A helical surface that mixes small hydrophobic side chains with many charged ones poses a double problem: a binder has to fit its shape and also compensate any polar group it takes out of water. The target here, a DUF4404 family protein from an Anaerolineae bacterium, presents such a surface to a nanobody. All the structures and binding effects that follow are computed, and none is measured.

The target, possibly one domain of the protein: MPKQELNDSLKRLQDEIKKTKTESEKQVLLDQLNDQIQQMFDEPEGEHHLSLRERLDEAIIHFKVEHPQLGQALEIAANSLSNTGI

The starting nanobody, numbered sequentially along its chain: QVQLQESGGGLVQAGGSLRLSCAASGSDFTINYAGWYRQAPGKQRELVAAINLKGDQEYANSVKGRFTISRDNAANTVYLQMNSLKPEDTAVYYCNVFVLDYGGRRKSYWGQGTQVTVSS

The first design makes the CDR3 edit G104Y, at a glycine that only grazes target S82. Introduced into the starting nanobody, it produces a predicted loss in binding, so the start remains the running best. No reliable pose emerges to explain why.

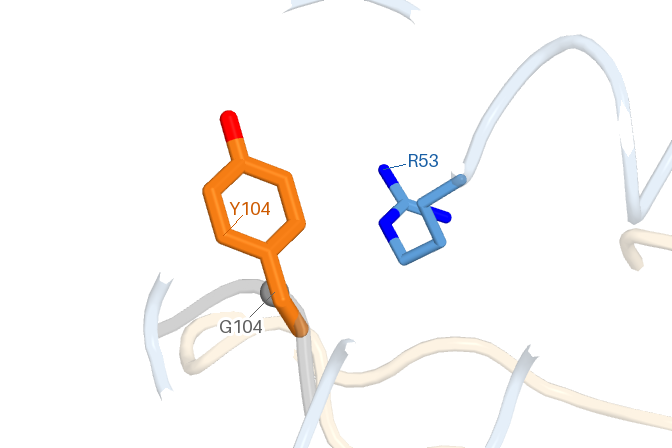
G104Y near target R53, with the old side chain gray, the new one orange and target residues blue. Here and below, any dashes link polar atoms that lie close in one sampled model; the text counts only contacts that most of the models share.

In CDR2, A50I replaces an alanine resting on target I61. Once it is adopted, the binder is predicted to bind more tightly, and this becomes the running best. The isoleucine reaches both target I61 and K64, probably filling space that a methyl group leaves empty. Neighbouring contacts shift too, with binder Y33 leaving target I61 and meeting target E75.

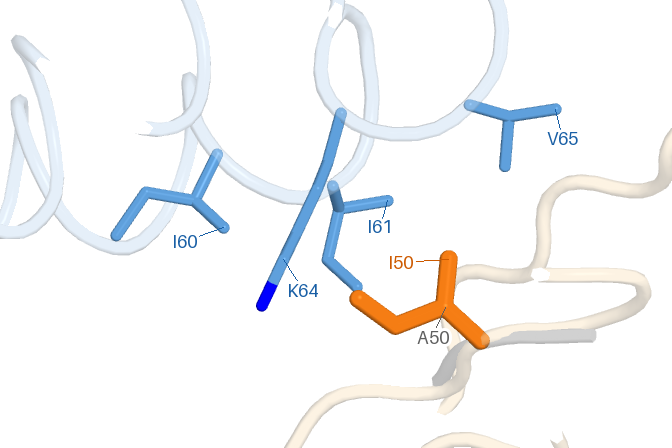
A50I with target I60, I61, K64 and V65.

Y33F removes the hydroxyl from that CDR1 tyrosine, which now lies against target I60 and hydrogen-bonds to target E75. According to the prediction, the variant binds worse than the running best. Phenylalanine touches target D57 and I60 but gives up E75, suggesting that the hydrogen bond matters.

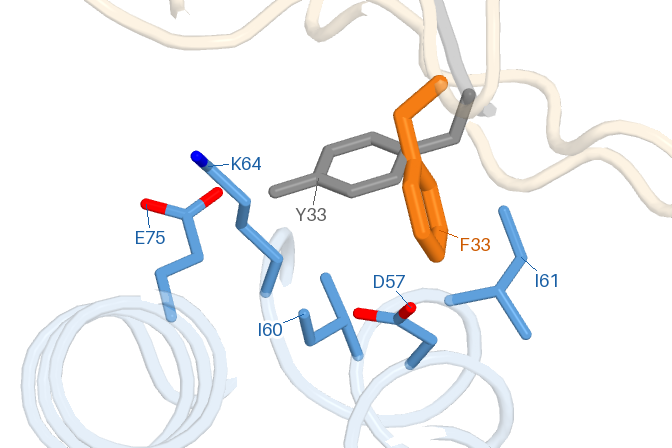
Y33F with target D57, I60, I61, K64 and E75.

The next design pairs E58I with F98L, where binder E58 contacts target I61 and binder F98 contacts target E75. Introduced into the running best, the pair produces a large loss in computed binding. There is no trustworthy pose, and neither edit can be blamed alone.

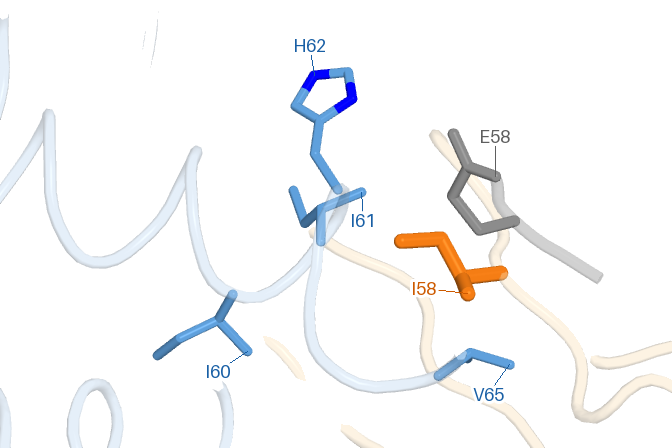
Binder edit E58I with target I60, I61, H62 and V65.

G104Q puts glutamine in place of the glycine beside target S82. With it, the binder is expected to bind about as before, and the edit is not kept. Glutamine merely brushes target R53 and S82, and salt bridges gained elsewhere, including binder E58 to target K26, bring no evident benefit.

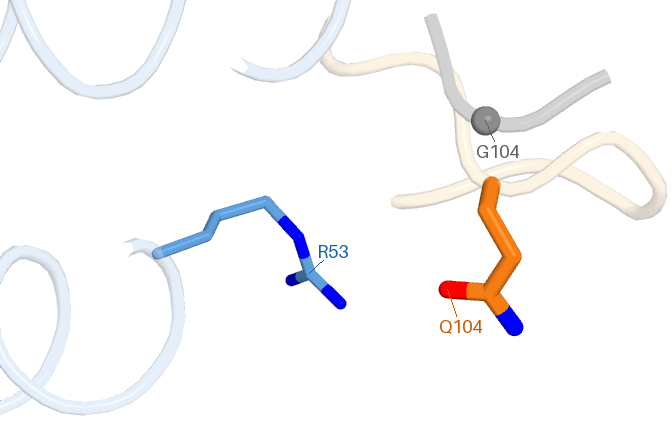
G104Q near target R53.

Y33G deletes the whole side chain that meets target I60 and E75. The prediction has this variant binding far worse than the running best, with no dependable pose. The loss exceeds that of Y33F, so the ring probably contributes along with the hydroxyl, although glycine may also loosen the backbone.

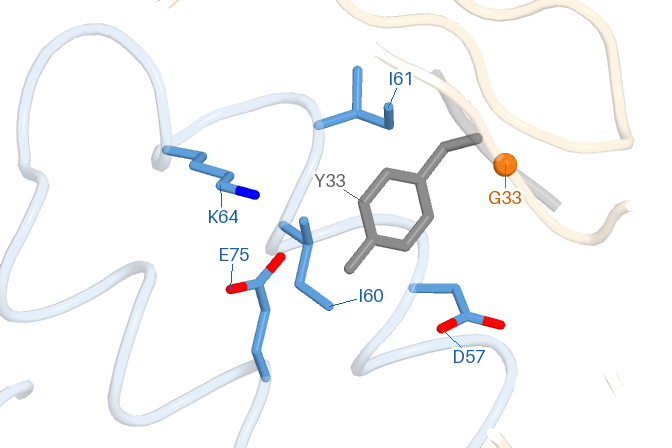
Y33G with target D57, I60, I61, K64 and E75.

N52M changes a CDR2 asparagine in faint contact with target I61. In the running best, it produces a loss in modelled binding. Methionine settles against target D57 and I61, but binder I50 loses target K64, so the longer chain may disturb its neighbour's fit.

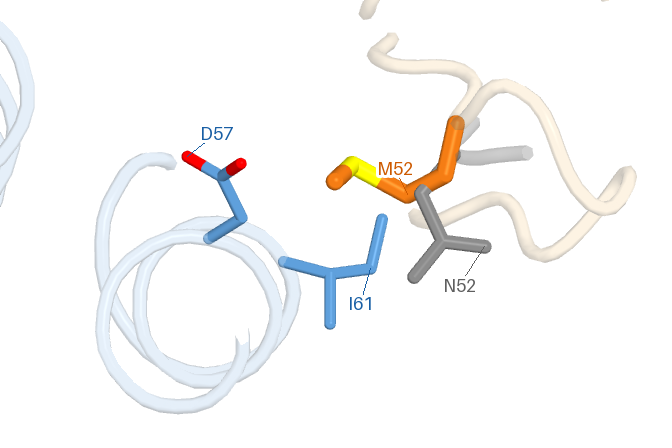
N52M with target D57 and I61.

G104D places a negative charge where glycine skims target S82. Once the edit is made, predicted binding stays about as before, and glycine is retained. Aspartate also only skims S82, apparently finding no partner for its charge.

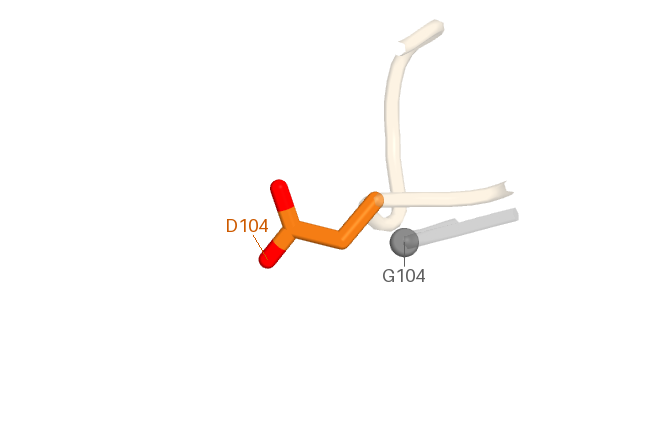
G104D, with no target residue close enough to draw.

D56M exchanges a CDR2 aspartate that lies against target I61. According to the prediction, the variant binds better than the running best, so D56M joins A50I. Methionine spreads across target E58, I61 and H62. A flexible, nonpolar chain plausibly suits this spot better than a carboxylate held beside an isoleucine and near another acid.

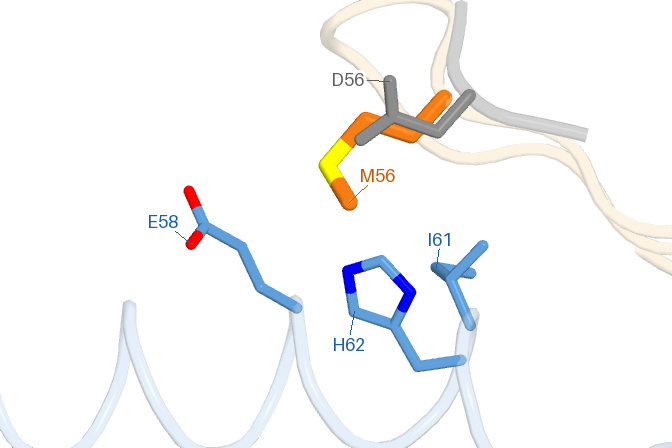
D56M with target E58, I61 and H62.

E58D and F98H come together. Binder E58 now forms a salt bridge with target K26 and touches target V65, while binder F98 leans on target E75. Introduced into the running best, the pair produces a predicted gain in binding, and both edits are carried forward. Binder D58 keeps V65 without the salt bridge, and binder H98 only grazes target K64 and E75. Binder R106 also moves a hydrogen bond from target N79 to S82. These contacts do not explain the gain, and neither edit can be credited separately.

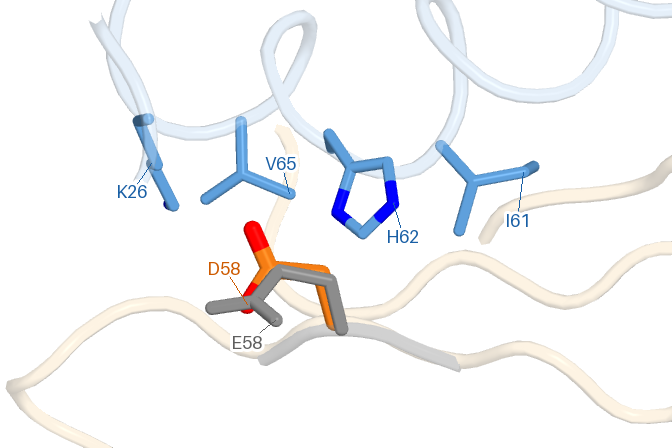
Binder edit E58D with target K26, I61, H62 and V65.

I50F enlarges the isoleucine seated on target I61 and K64. With this edit, the binder is predicted to bind much more loosely. The ring adds target I60 to those contacts, but binder N52 loses target I61, and binder M56 loses target E58 and H62. It is probably too bulky, propping the rest of CDR2 away from the helix.

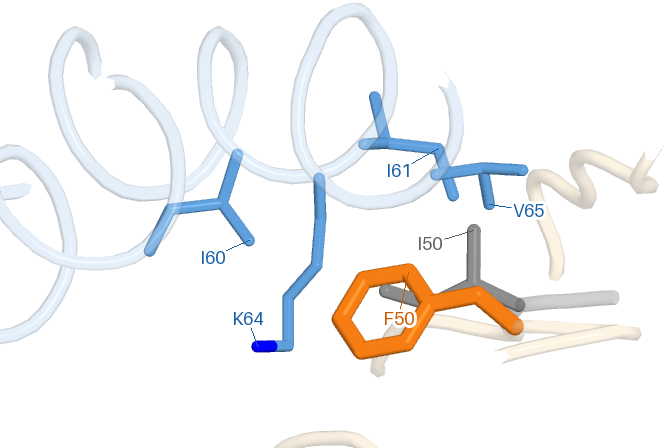
I50F with target I60, I61, K64 and V65.

Y33H puts a different ring where tyrosine meets target I60 and hydrogen-bonds to target E75. By the prediction, the variant binds much like the running best, which keeps its tyrosine. Histidine preserves both interactions, and binder H98 gains a hydrogen bond to target E75 as well. This supports the idea that the position needs a ring able to donate a hydrogen bond.

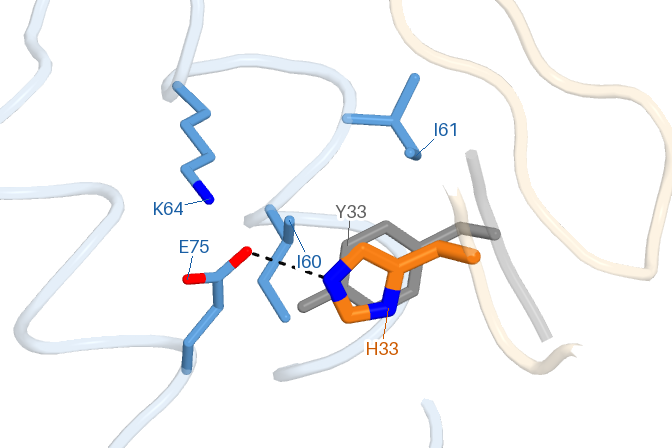
Y33H with target I60, I61, K64 and E75.

R105V replaces a CDR3 arginine that just reaches target N83. In the running best, it produces no net change in computed binding and is set aside. Valine makes no lasting target contact, which suggests that the arginine contributes little.

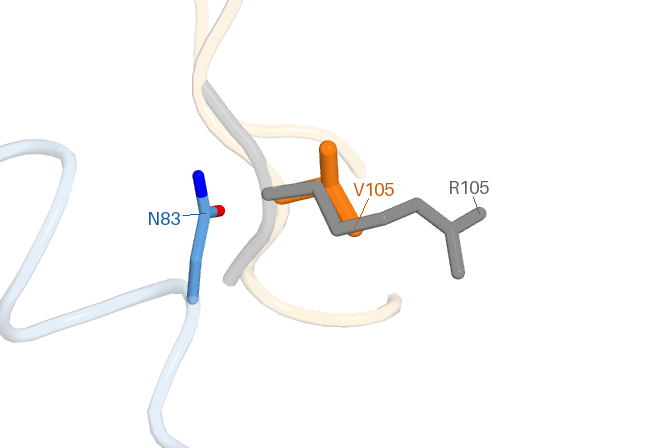
R105V near target N83.

N32Y alters a CDR1 asparagine in marginal contact with target D57. Once it is made, the binder is expected to bind more loosely. Tyrosine engages D57 no more than asparagine does, and binder Y33 gains a hydrogen bond to target K64, so the contacts leave the loss unexplained.

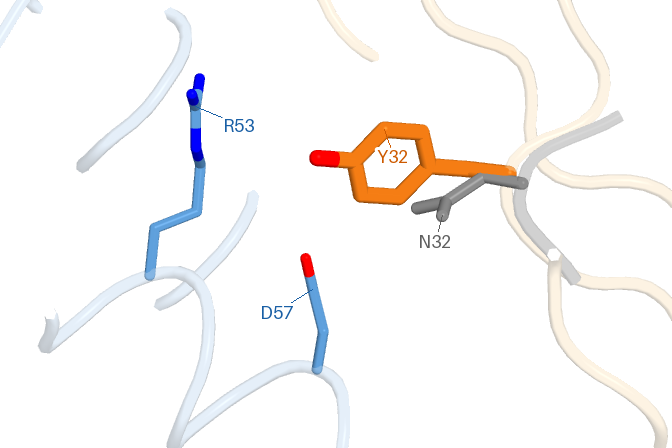
N32Y with target R53 and D57.

R105I returns to the arginine at the edge of target N83. According to the prediction, the variant binds about as well as the running best and does not replace it. Isoleucine only brushes N83, again suggesting a peripheral position.

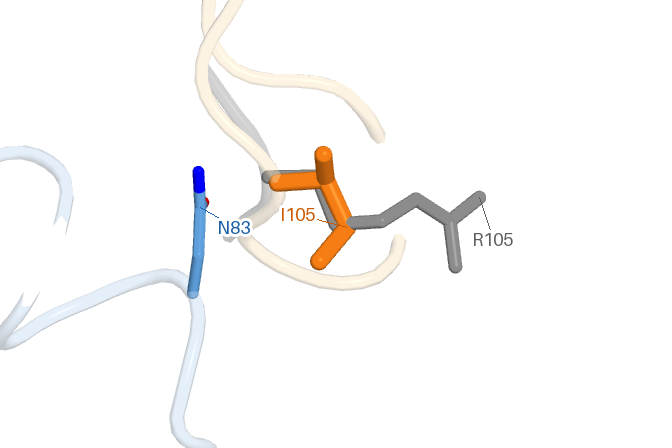
R105I near target N83.

G104A adds a methyl group to the glycine grazing target S82. Introduced into the running best, it produces no net change in predicted binding and is not kept. Alanine makes the same faint contact, so the loop does not seem to depend on glycine's flexibility.

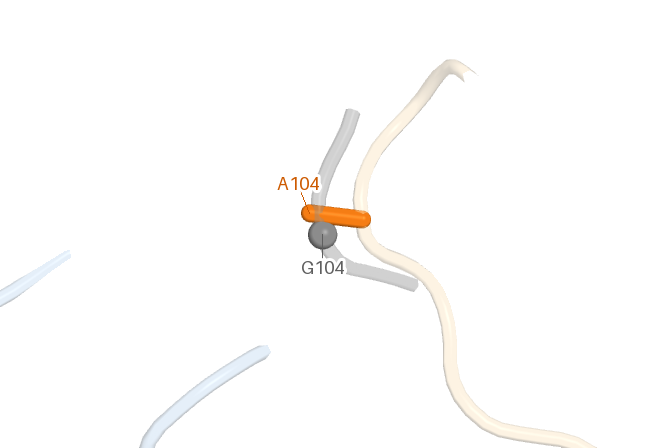
G104A, with no target residue close enough to draw.

D58N neutralizes the binder aspartate resting on target V65. With the amide in place, modelled binding is about as before, and aspartate stays. Asparagine contacts target I61 and V65 and hydrogen-bonds to the backbone of target I61 and H62. Those bonds may only repay the ones given up with water.

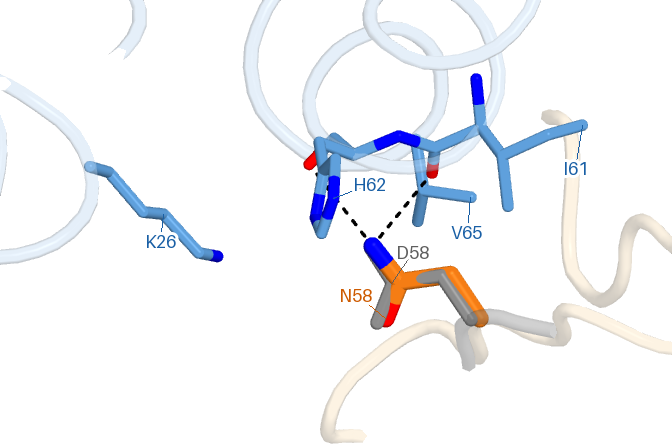
D58N with target K26, I61, H62 and V65.

R106Y replaces a CDR3 arginine that forms a salt bridge with target D57, lies along target A78, N79 and S82, and hydrogen-bonds to S82, though it sits near the like charge of target R53. The prediction has the variant binding worse than the running best. Tyrosine contacts target R53, A78 and N79 and hydrogen-bonds to D57. Relief from repulsion apparently does not make up for losing the salt bridge and the hold on S82.

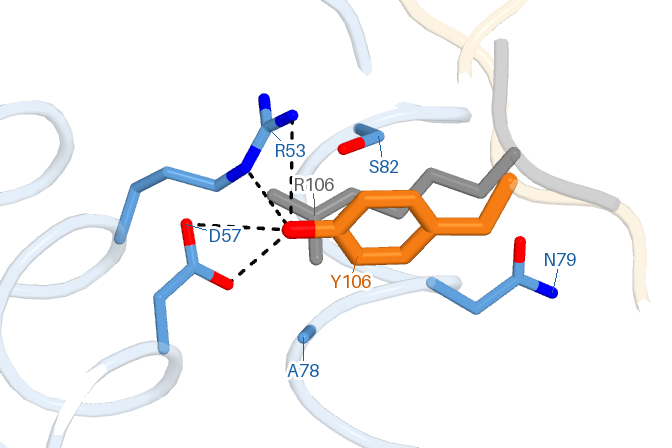
R106Y with target R53, D57, A78, N79 and S82.

The best design overall carries A50I, D56M, E58D and F98H. It is predicted to bind far better than the start, and its interface is modelled with confidence.

Its sequence: QVQLQESGGGLVQAGGSLRLSCAASGSDFTINYAGWYRQAPGKQRELVAIINLKGMQDYANSVKGRFTISRDNAANTVYLQMNSLKPEDTAVYYCNVHVLDYGGRRKSYWGQGTQVTVSS

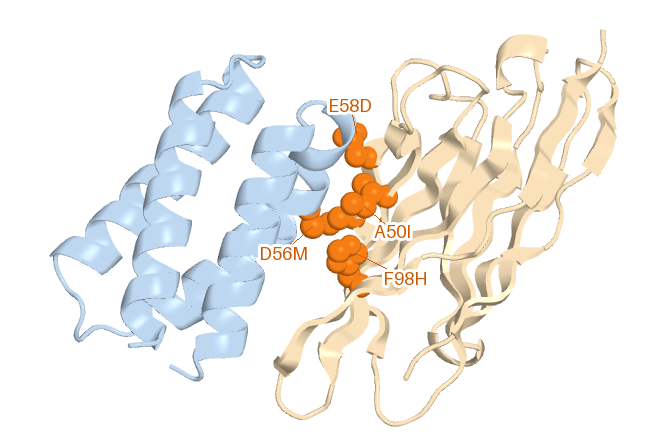
The final complex, with the target pale blue, the binder pale orange and side chains that differ from the start as orange spheres.

The predictions favor a binder that covers the target helix around I61 with well-sized nonpolar side chains. At binder position 50, isoleucine does better than alanine and far better than phenylalanine, and at 56, methionine does better than aspartate. Binder framework residues Y37 and L47 meet target K64, with L47 also on V65, and binder K54 forms salt bridges with target E54 and E58, though no edit tests these positions.

Around that patch, the predictions favor specific polar partners. Binder position 33 calls for a ring that rests on target I60 and hydrogen-bonds to target E75, as tyrosine and histidine do, and 106 for an arginine paired with target D57. At binder positions 58 and 98, aspartate or asparagine together with histidine is favored, while the isoleucine and leucine pair fares much worse than the original residues.

The other edits to avoid are phenylalanine or glycine at binder position 33, methionine at 52, and tyrosine at 32, 104 or 106. The remaining substitutions tried at 104 and 105 leave predicted binding about the same. A larger side chain is best judged by the whole interface, since the contacts it gains can come at its neighbours' expense.